# Swapping residues in an antibody against hemerythrin

The target was hemerythrin from Hyphomicrobiales, possibly a single domain of it: MSTSKANDTILDVRQIMPHMRHPLIFDTFDQLEPGKSFLVVNDHDPRPLLYRFGINYPGKFDWDYVAKGPEIWKVRISREAE

The starting antibody Fv (H: heavy, L: light, target unprefixed, each numbered sequentially) was: VH: EVQLVESGGGLVQPGGSLRLSCAASGFTLSSGYIHWVRQAPGKGLEWVAVVFTDIDETNYADSVKGRFTISADTSKNTAYLQMNSLRAEDTAVYYCSRWRVKGGFKFNYWGQGTLVTVSS VL: DIQMTQSPSSLSASVGDRVTITCRASQDIIGFLAWYQQKPGKAPKLLIYSASYLASGVPSRFSGSRSGTDFTLTISSLQPEDFATYYCQQLNLLTDTSTFGQGTKVEIK

This is the structural model for those sequences.
């Protein structure tokens, strides 16, 4: 299997203090161009983040699990084209 | 066209079992939330169960916990509600409802419902 | 579990009236709220998602708002096709639970 190189900016937050992870991810999303995406790499299911995206960016994002743990979780977060 | 179709309702005696199906077409069930919601005759909507198909996590209303089991089979593009130990108060139209995560939760779909009657 | 208290349970109004329906959560919601319209014999139809966002194809006379634990659906100028029952639904994405309000039946005077 070959994925396109550099299709997504990778944001690995596993070495980031937990309380700083969400602010960093939101800052990254805010800087995305419409239609673009980034890949969050986390050490647990980032489901609480999905909830916060639903509240803070309703209608504006996509969320797609790329890896589903148990050790490594990856979610592609996309900014809707507008 | 996106469509959800419930089936498997019918008349059953108290203590009996039924399995409801929610067949999806026009999209895949590999992502998002599938809920079962019921409505007793002349009554309001009552949430019953959910599966988050992305990671197969489930939960249930207290009124059905231990008796009902929700599942999804993505290879058949179908969600299920296994109902055991049925009671008269379970009589209702049962809807399946889907929330997509894609599009920031703006997409919600419902089937037309299937009637379950629990009566002796 | 979060309880949603919806009011009024029913109301009568004339075409052209402004109609307001309220749901109150029993505690602060760590989730989002949807509004639905349901006509007899039909499945519910989404009107509002995430408290205030209009669903696709829904007329602009419908709007939603939030103040603390109070959520409001407003129909700015009631039309004959708006005769229906309305429900709010709370979705808690952290616990994978949900609750509905009791419903509000809107009848034409």
């Amino acid at each position: 299997m070959s994925t396109s190189k550099a299709n997504d900016t990778i944001l690995d937050v596993r070495q980031i203090m937990p309380h700083m992870r969400h602010p960093l991810i939101f800052d990254t999303f805010d800087q995305l161009e419409p239609g673009k995406s980034f890949l969050v790499v986390n050490d647990h299911d980032p489901r609480p983040l999905l909830y916060r995206f639903g509240i803070n960016y309703p209608g504006k994002f996509d969320w797609d699990y790329v890896a589903k743990g148990p050790e490594i979780w990856k979610v592609r977060i996309s900014r809707e084209a507008e | 066209e996106v469509q959800l179709v419930e089936s498997g309702g019918g008349l059953v005696q108290p203590g009996g079992s039924l399995r409801l199906s929610c067949a999806a077409s026009g999209f895949t069930l590999s992502s998002g939330y599938i809920h079962w919601v019921r409505q007793a005759p002349g009554k309001g909507l009552e949430w019953v169960a959910v599966v988050f198909t992305d990671i197969d996590e489930t939960n249930y209303a207290d009124s059905v916990k231990g008796r009902f089991t929700i599942s999804a089979d993505t290879s058949k593009n179908t969600a299920y509600l296994q109902m055991n130990s049925l009671r008269a108060e379970d009589t209702a139209v049962y809807y399946c409802s889907r929330w997509r995560v894609k599009g920031g939760f703006k997409f919600n779909y419902w089937g037309q419902g299937t009637l379950v009657t629990v009566s002796s | 579990d979060i309880q949603m208290t919806q009011s009024p349970s029913s109301l009568s109004a004339s075409v052209g009236d402004r109609v307001t329906i309220t749901c109150r959560a029993s505690q602060d919601i760590i989730g989002f709220l949807a509004w639905y319209q349901q006509k007899p014999g039909k499945a519910p139809k989404l009107l509002i998602y995430s408290a205030s966002y209009l669903a696709s194809g829904v007329p602009s006379r419908f709007s939603g708002s939030r103040s603390g634990t109070d959520f409001t659906l407003t129909i700015s100028s009631l039309q004959p096709e708006d005769f229906a029952t309305y429900y709010c639904q709370q979705l808690n994405l952290l616990t994978d639970t949900s609750t509905f309000g009791q419903g509000t039946k809107v009848e034409i005077k």

Every structure and outcome here was predicted by computer, and none was measured.

## H:F52→D / L:L93→I

We begin in CDR-H2 and CDR-L3, with no contacts to assign because the starting antibody could not be docked reliably. The mutant ranked worse. Its placement was equally uncertain, leaving no structural explanation.

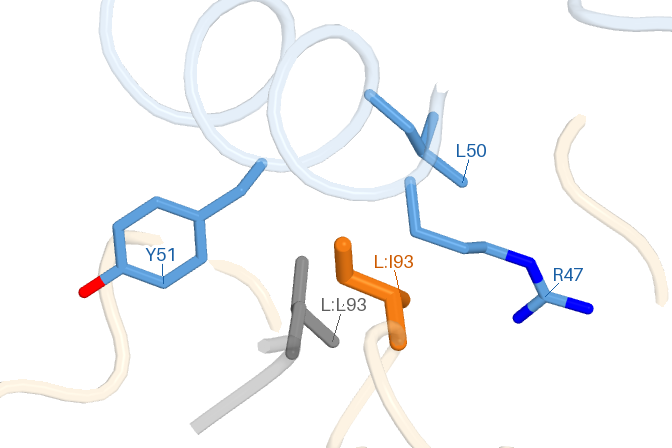
L:L93→I beside R47, L50 and Y51, with the old side chain gray, the new one orange and target residues blue. Throughout, dashed lines are the polar contacts of just the one model drawn; the text goes by what most predictions agree on, which may be fewer bonds.

## H:G103→A

This CDR-H3 glycine likewise had no known partners. With alanine, predicted affinity increased, and the mutant became the parent, the best design so far. A credible complex emerged: H:A103 paired backbone to backbone with G59 and F61, hydrogen-bonded to D62 and rested against E80. The methyl group may have steadied the loop along the target's strand.

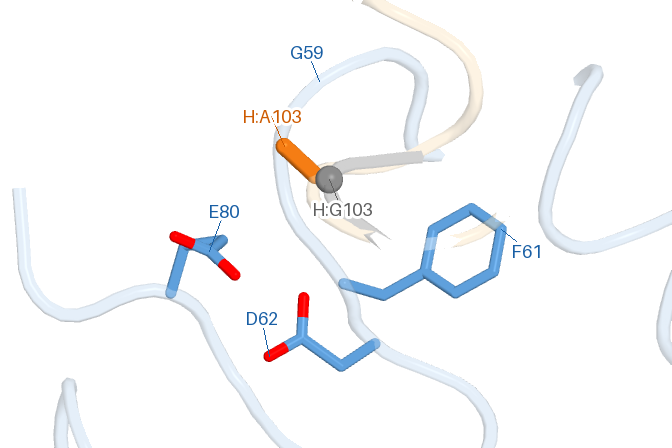
H:G103→A with G59, F61, D62 and E80.

## H:Y33→W / H:F52→D / H:K102→S / L:S52→L

In the parent, H:Y33 hydrogen-bonded to R47, H:F52 lay against R47 and Y65, and H:K102 formed salt bridges with D62 and E80. L:S52 had no regular partner. The calculation strongly disfavored this mutant. No dependable pose remained, perhaps because aromatic packing and charge pairing were disturbed together.

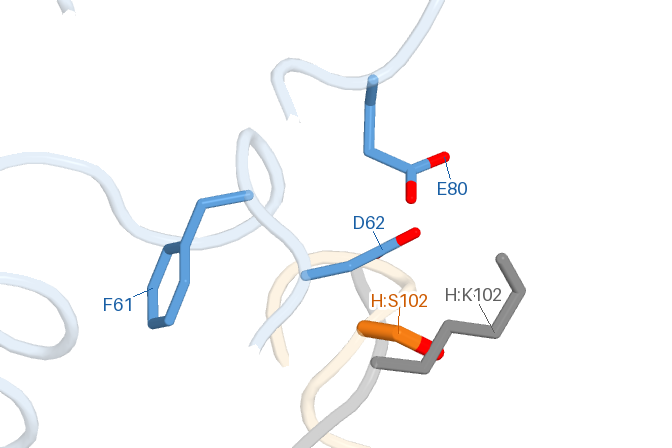
H:K102→S overlaid on the parent's pose, near F61, D62 and E80.

## H:E57→D

This CDR-H2 glutamate formed a salt bridge with R47. Shortening it lowered predicted affinity. The docking became uncertain; aspartate keeps the charge but may have lacked the reach in this parent.

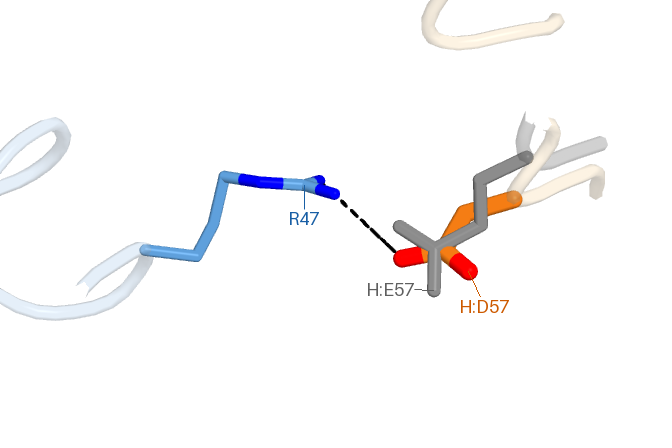
H:E57→D beside R47.

## H:E57→D / H:V101→L / H:A103→G / L:I30→H

Here the same swap had company. H:E57 paired with R47, H:V101 touched W63, H:A103 held the backbone around F61, and L:I30, in CDR-L1, only grazed Y51. The modelled interface improved, and all four swaps were carried forward.

H:D57 now managed the salt bridge, so its length was no absolute obstacle. H:L101 reached L50 as well as W63, H:G103 kept bonds to F61 and D62, and L:H30 hydrogen-bonded to Y51 while touching I55. Elsewhere, H:I55 met W73, though H:Y33 and L:L93 lost hydrogen bonds to R47. Fuller coverage of the target's helix plausibly helped, but no single swap can take the credit.

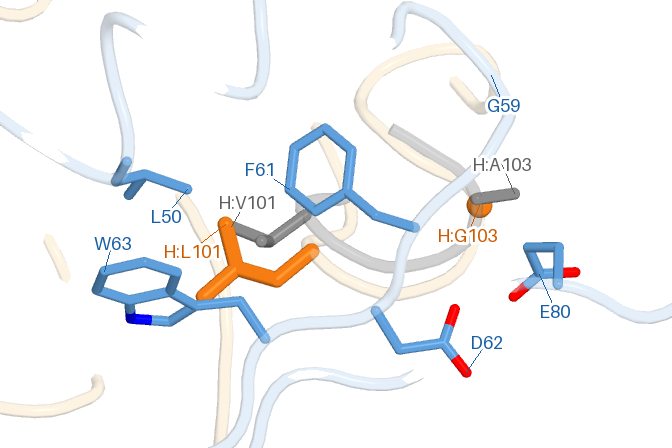
H:A103→G and H:V101→L among L50, G59, F61, D62, W63 and E80.

## H:Y33→K / H:I55→Y / H:K102→N / L:S50→Y

H:Y33 now just brushed R47 and L50, H:I55 leaned on W73, H:K102 paired with D62, and L:S50 touched P58 from CDR-L2. Predicted affinity fell sharply. The mutant could not be placed reliably; crowding by the tyrosines, a lost salt bridge and a positive charge near R47 are all possible causes.

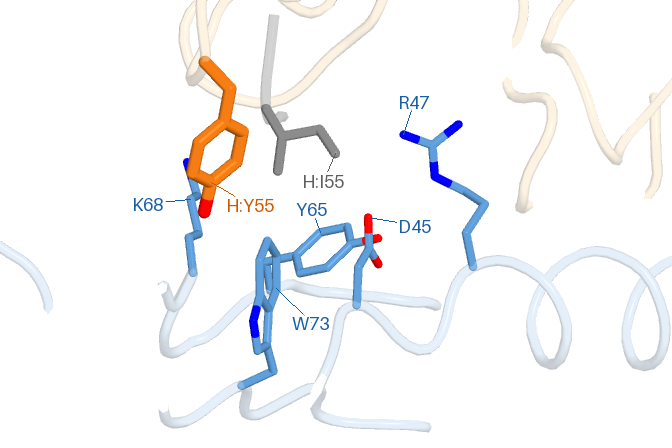
H:I55→Y overlaid on the parent's pose, near R47, Y65, K68 and W73.

## H:L101→P / H:K102→S / H:G104→D / L:H30→I

H:L101 contacted L50 and W63, H:K102 paired with D62, H:G104 bonded to the backbone of G59 and F61, and L:H30 engaged Y51 and I55. This mutant ranked far worse. It had no trustworthy pose, possibly because adding proline and removing glycine distorted CDR-H3.

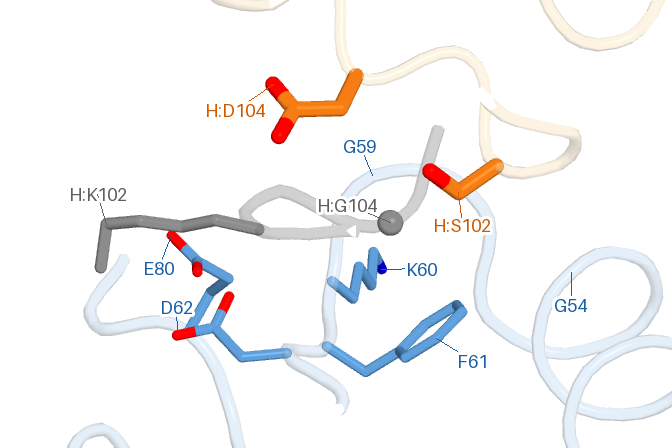
H:K102→S and H:G104→D overlaid on the parent's pose, near G59, F61, D62 and E80.

## H:F52→D

Now this swap came alone, removing a ring that sat against R47, L50 and Y65. The modelled interface deteriorated severely. The antibody shifted, H:D52 formed a salt bridge with K68, and H:I55 left W73. The new charge pair apparently could not replace broad aromatic packing.

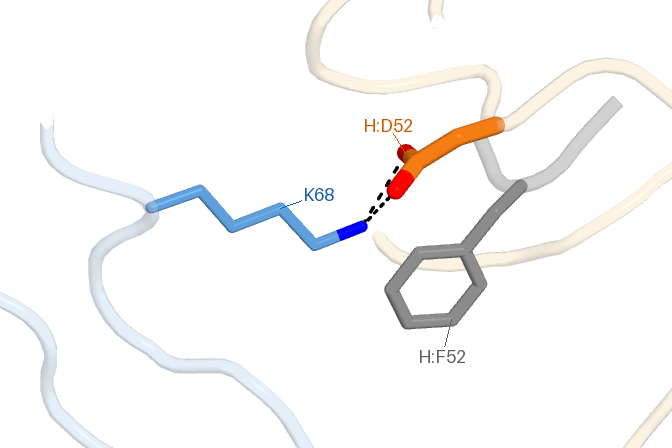
H:F52→D beside K68, with the parent overlaid on the new pose.

## H:D54→Y / H:K102→F / H:G103→P / H:F105→Y

H:D54 touched Y65 and hydrogen-bonded to K68 through backbone. H:K102 paired with D62, H:G103 bonded to F61 and D62, and H:F105 nestled against L50, G54 and F61. The combination was heavily disfavored by the calculation. Without a settled pose, we can only suspect the lost salt bridge or a hydroxyl forced into a nonpolar patch.

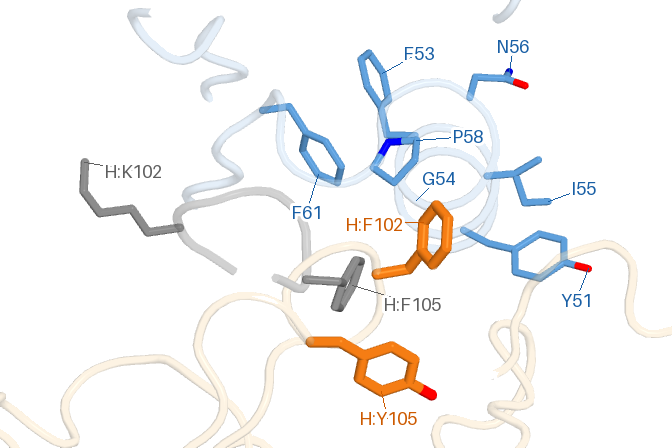
H:K102→F and H:F105→Y overlaid on the parent's pose, near Y51, G54, I55 and F61.

## H:R100→S / L:T95→I

Neither residue, in CDR-H3 and CDR-L3 respectively, touched the target consistently. The mutant ranked better and became the parent. The replacements found no partners either, and H:D54 lost its hold on Y65 and K68, so the contacts do not explain the gain.

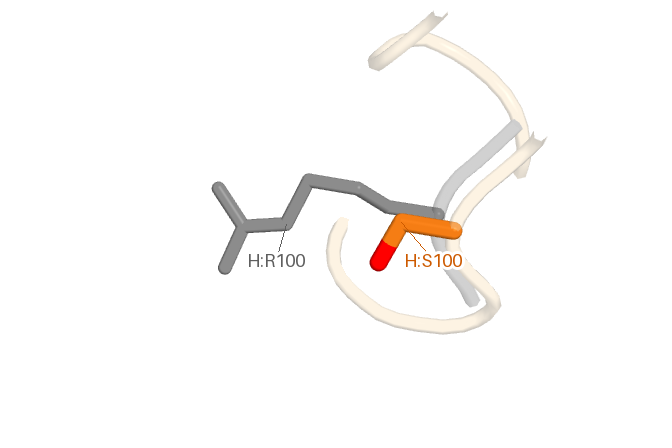
H:R100→S, with no target residue close enough to show.

## L:L93→I

This leucine rested on Y51 in the target's helix. The calculation favored isoleucine, which was kept. It touched both L50 and Y51, suggesting that its earlier branch point suited the helix surface. A swap from the very first mutant had thus helped when made alone in a well-docked parent.

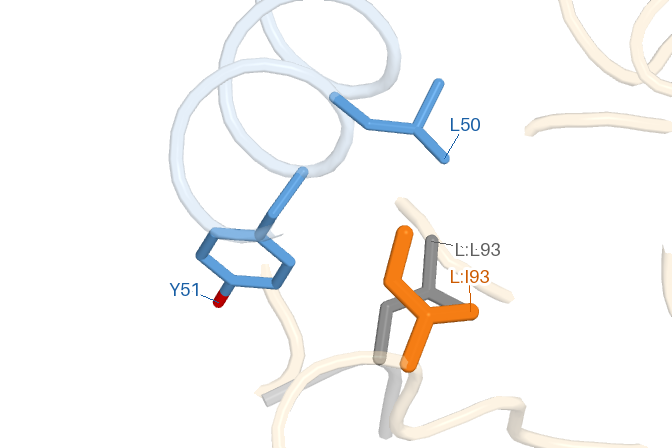
L:L93→I against L50 and Y51.

## H:L101→V

H:L101 lay against L50 and W63 and also paired with the backbone of W63. Restoring valine greatly decreased predicted affinity. Only the packing on W63 survived at this position, while neighboring contacts rearranged. Valine was probably too short to span helix and strand, which hints that leucine contributed to the earlier four-swap gain.

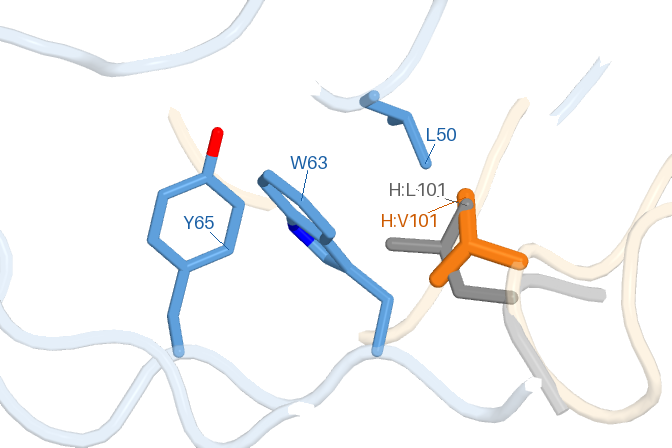
H:L101→V near L50, W63 and Y65.

## H:T53→L / L:G31→N

These CDR-H2 and CDR-L1 residues had no lasting contact with the target. Predicted affinity rose, giving a new parent. H:L53 remained unengaged, but L:N31 hydrogen-bonded to the backbone of G54, and L:I93 gained a backbone hydrogen bond to R47. H:D54 traded a salt bridge with K68 for its earlier contacts. The asparagine's amide is the more visible explanation, although it was never tested alone.

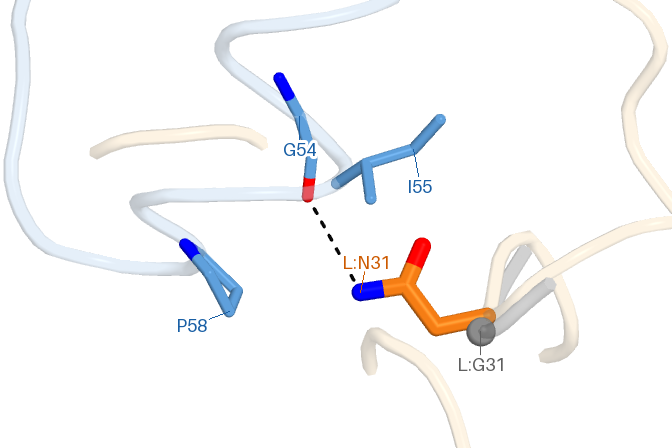
L:G31→N near G54, I55 and P58.

## H:Y33→N / H:L101→F / L:Y49→F / L:L94→I

H:Y33 skimmed R47 and L50, H:L101 held W63 by packing and backbone pairing, framework residue L:Y49 touched G59, and L:L94 touched Y51. The modelled interface deteriorated markedly. L:F49 and L:I94 kept those partners, but H:N33 made no stable contact. H:F101 reached L50 and W63 without the backbone pairing, and H:F52 left Y65. The larger ring may have pushed CDR-H3 off the strand, though the other swaps could share the blame.

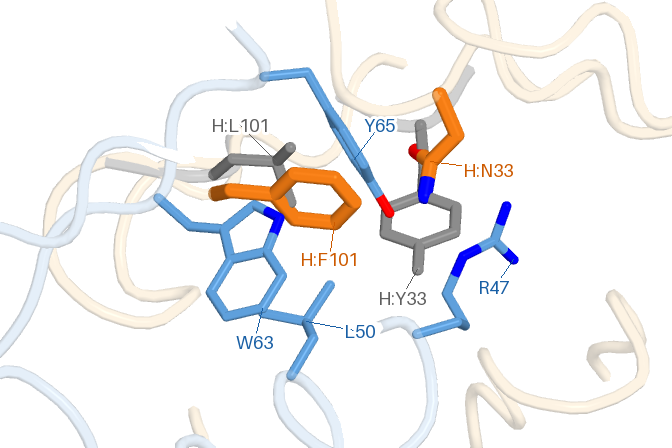
H:L101→F and H:Y33→N near R47, L50, W63 and Y65.

## H:D54→F / H:G103→P / L:L94→P / L:D96→N

H:D54 contacted Y65 and K68, H:G103 bonded to F61 and D62, L:L94 lay on Y51, and L:D96 formed a salt bridge with R47. Predicted affinity was essentially unchanged, so the parent stayed. H:F54 spread along Y65 through K68, and L:P94 retained Y51. H:P103 gave up hydrogen bonding for packing on G59 and E80, while L:N96 hardly reached R47. New packing may have offset the lost polar bonds, and proline at H:103 was evidently tolerable in this combination.

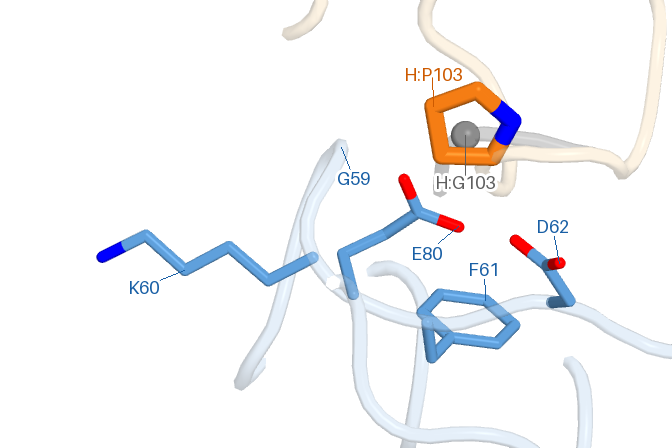
H:G103→P near G59, F61, D62 and E80.

## H:G104→K

This glycine paired with the backbone of G59 and F61. With lysine, the mutant ranked much worse. H:K104 kept the bond to F61 and pressed against L50 and F61, but H:F105 lost those same partners and H:L101 lost its backbone bond to W63. The long side chain seems to have displaced its neighbor's ring.

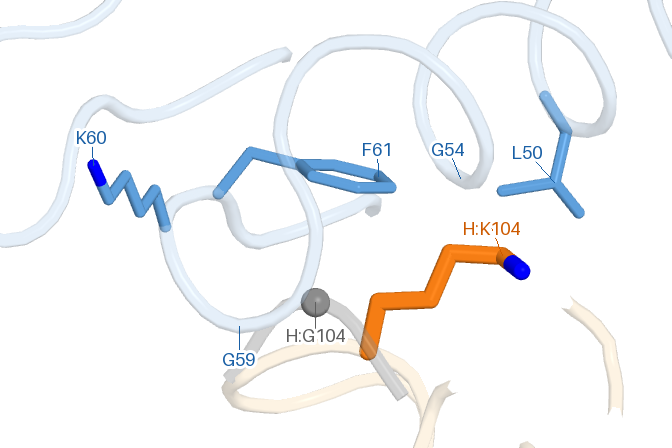
H:G104→K among L50, G54, G59 and F61.

## The best design

The parent produced by H:T53→L / L:G31→N finished on top, ranking far better than the start, with a confidently predicted interface. It also carried H:E57→D / H:R100→S / H:V101→L and L:I30→H / L:L93→I / L:T95→I.

Its sequence was: VH: EVQLVESGGGLVQPGGSLRLSCAASGFTLSSGYIHWVRQAPGKGLEWVAVVFLDIDDTNYADSVKGRFTISADTSKNTAYLQMNSLRAEDTAVYYCSRWSLKGGFKFNYWGQGTLVTVSS VL: DIQMTQSPSSLSASVGDRVTITCRASQDIHNFLAWYQQKPGKAPKLLIYSASYLASGVPSRFSGSRSGTDFTLTISSLQPEDFATYYCQQLNILIDTSTFGQGTKVEIK

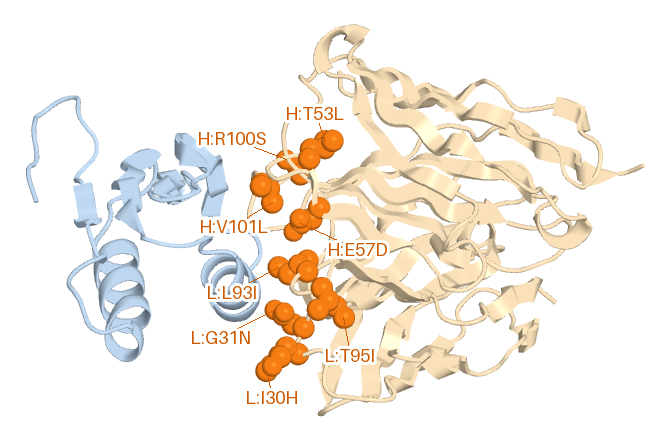
The whole final complex, with the target pale blue, the antibody pale orange and side chains differing from the start as orange spheres.

## What this target wants

The predictions favored a CDR-H3 that pairs its backbone with the target from G59 to W63. That meant leucine at H:101 against W63, glycine at H:104, and room for H:F105 to cover L50, G54 and F61. H:103 was more permissive. Lysine at H:102 suited the acidic D62, though it was only ever replaced alongside other swaps.

On the target's helix, the calculation favored nonpolar packing from L:I93, in designs where L:F32 and L:L94 also covered Y51 and the polar L:H30 and L:N31 hydrogen-bonded to Y51 and G54. Acidic H:D57 and L:D96 met R47, with aromatic H:F52 against R47 and Y65, and H:I55 against W73.

The clearest things to avoid, by these predictions, were aspartate in place of the H:52 ring, a shorter side chain at H:101, and a bulky one such as lysine at H:104.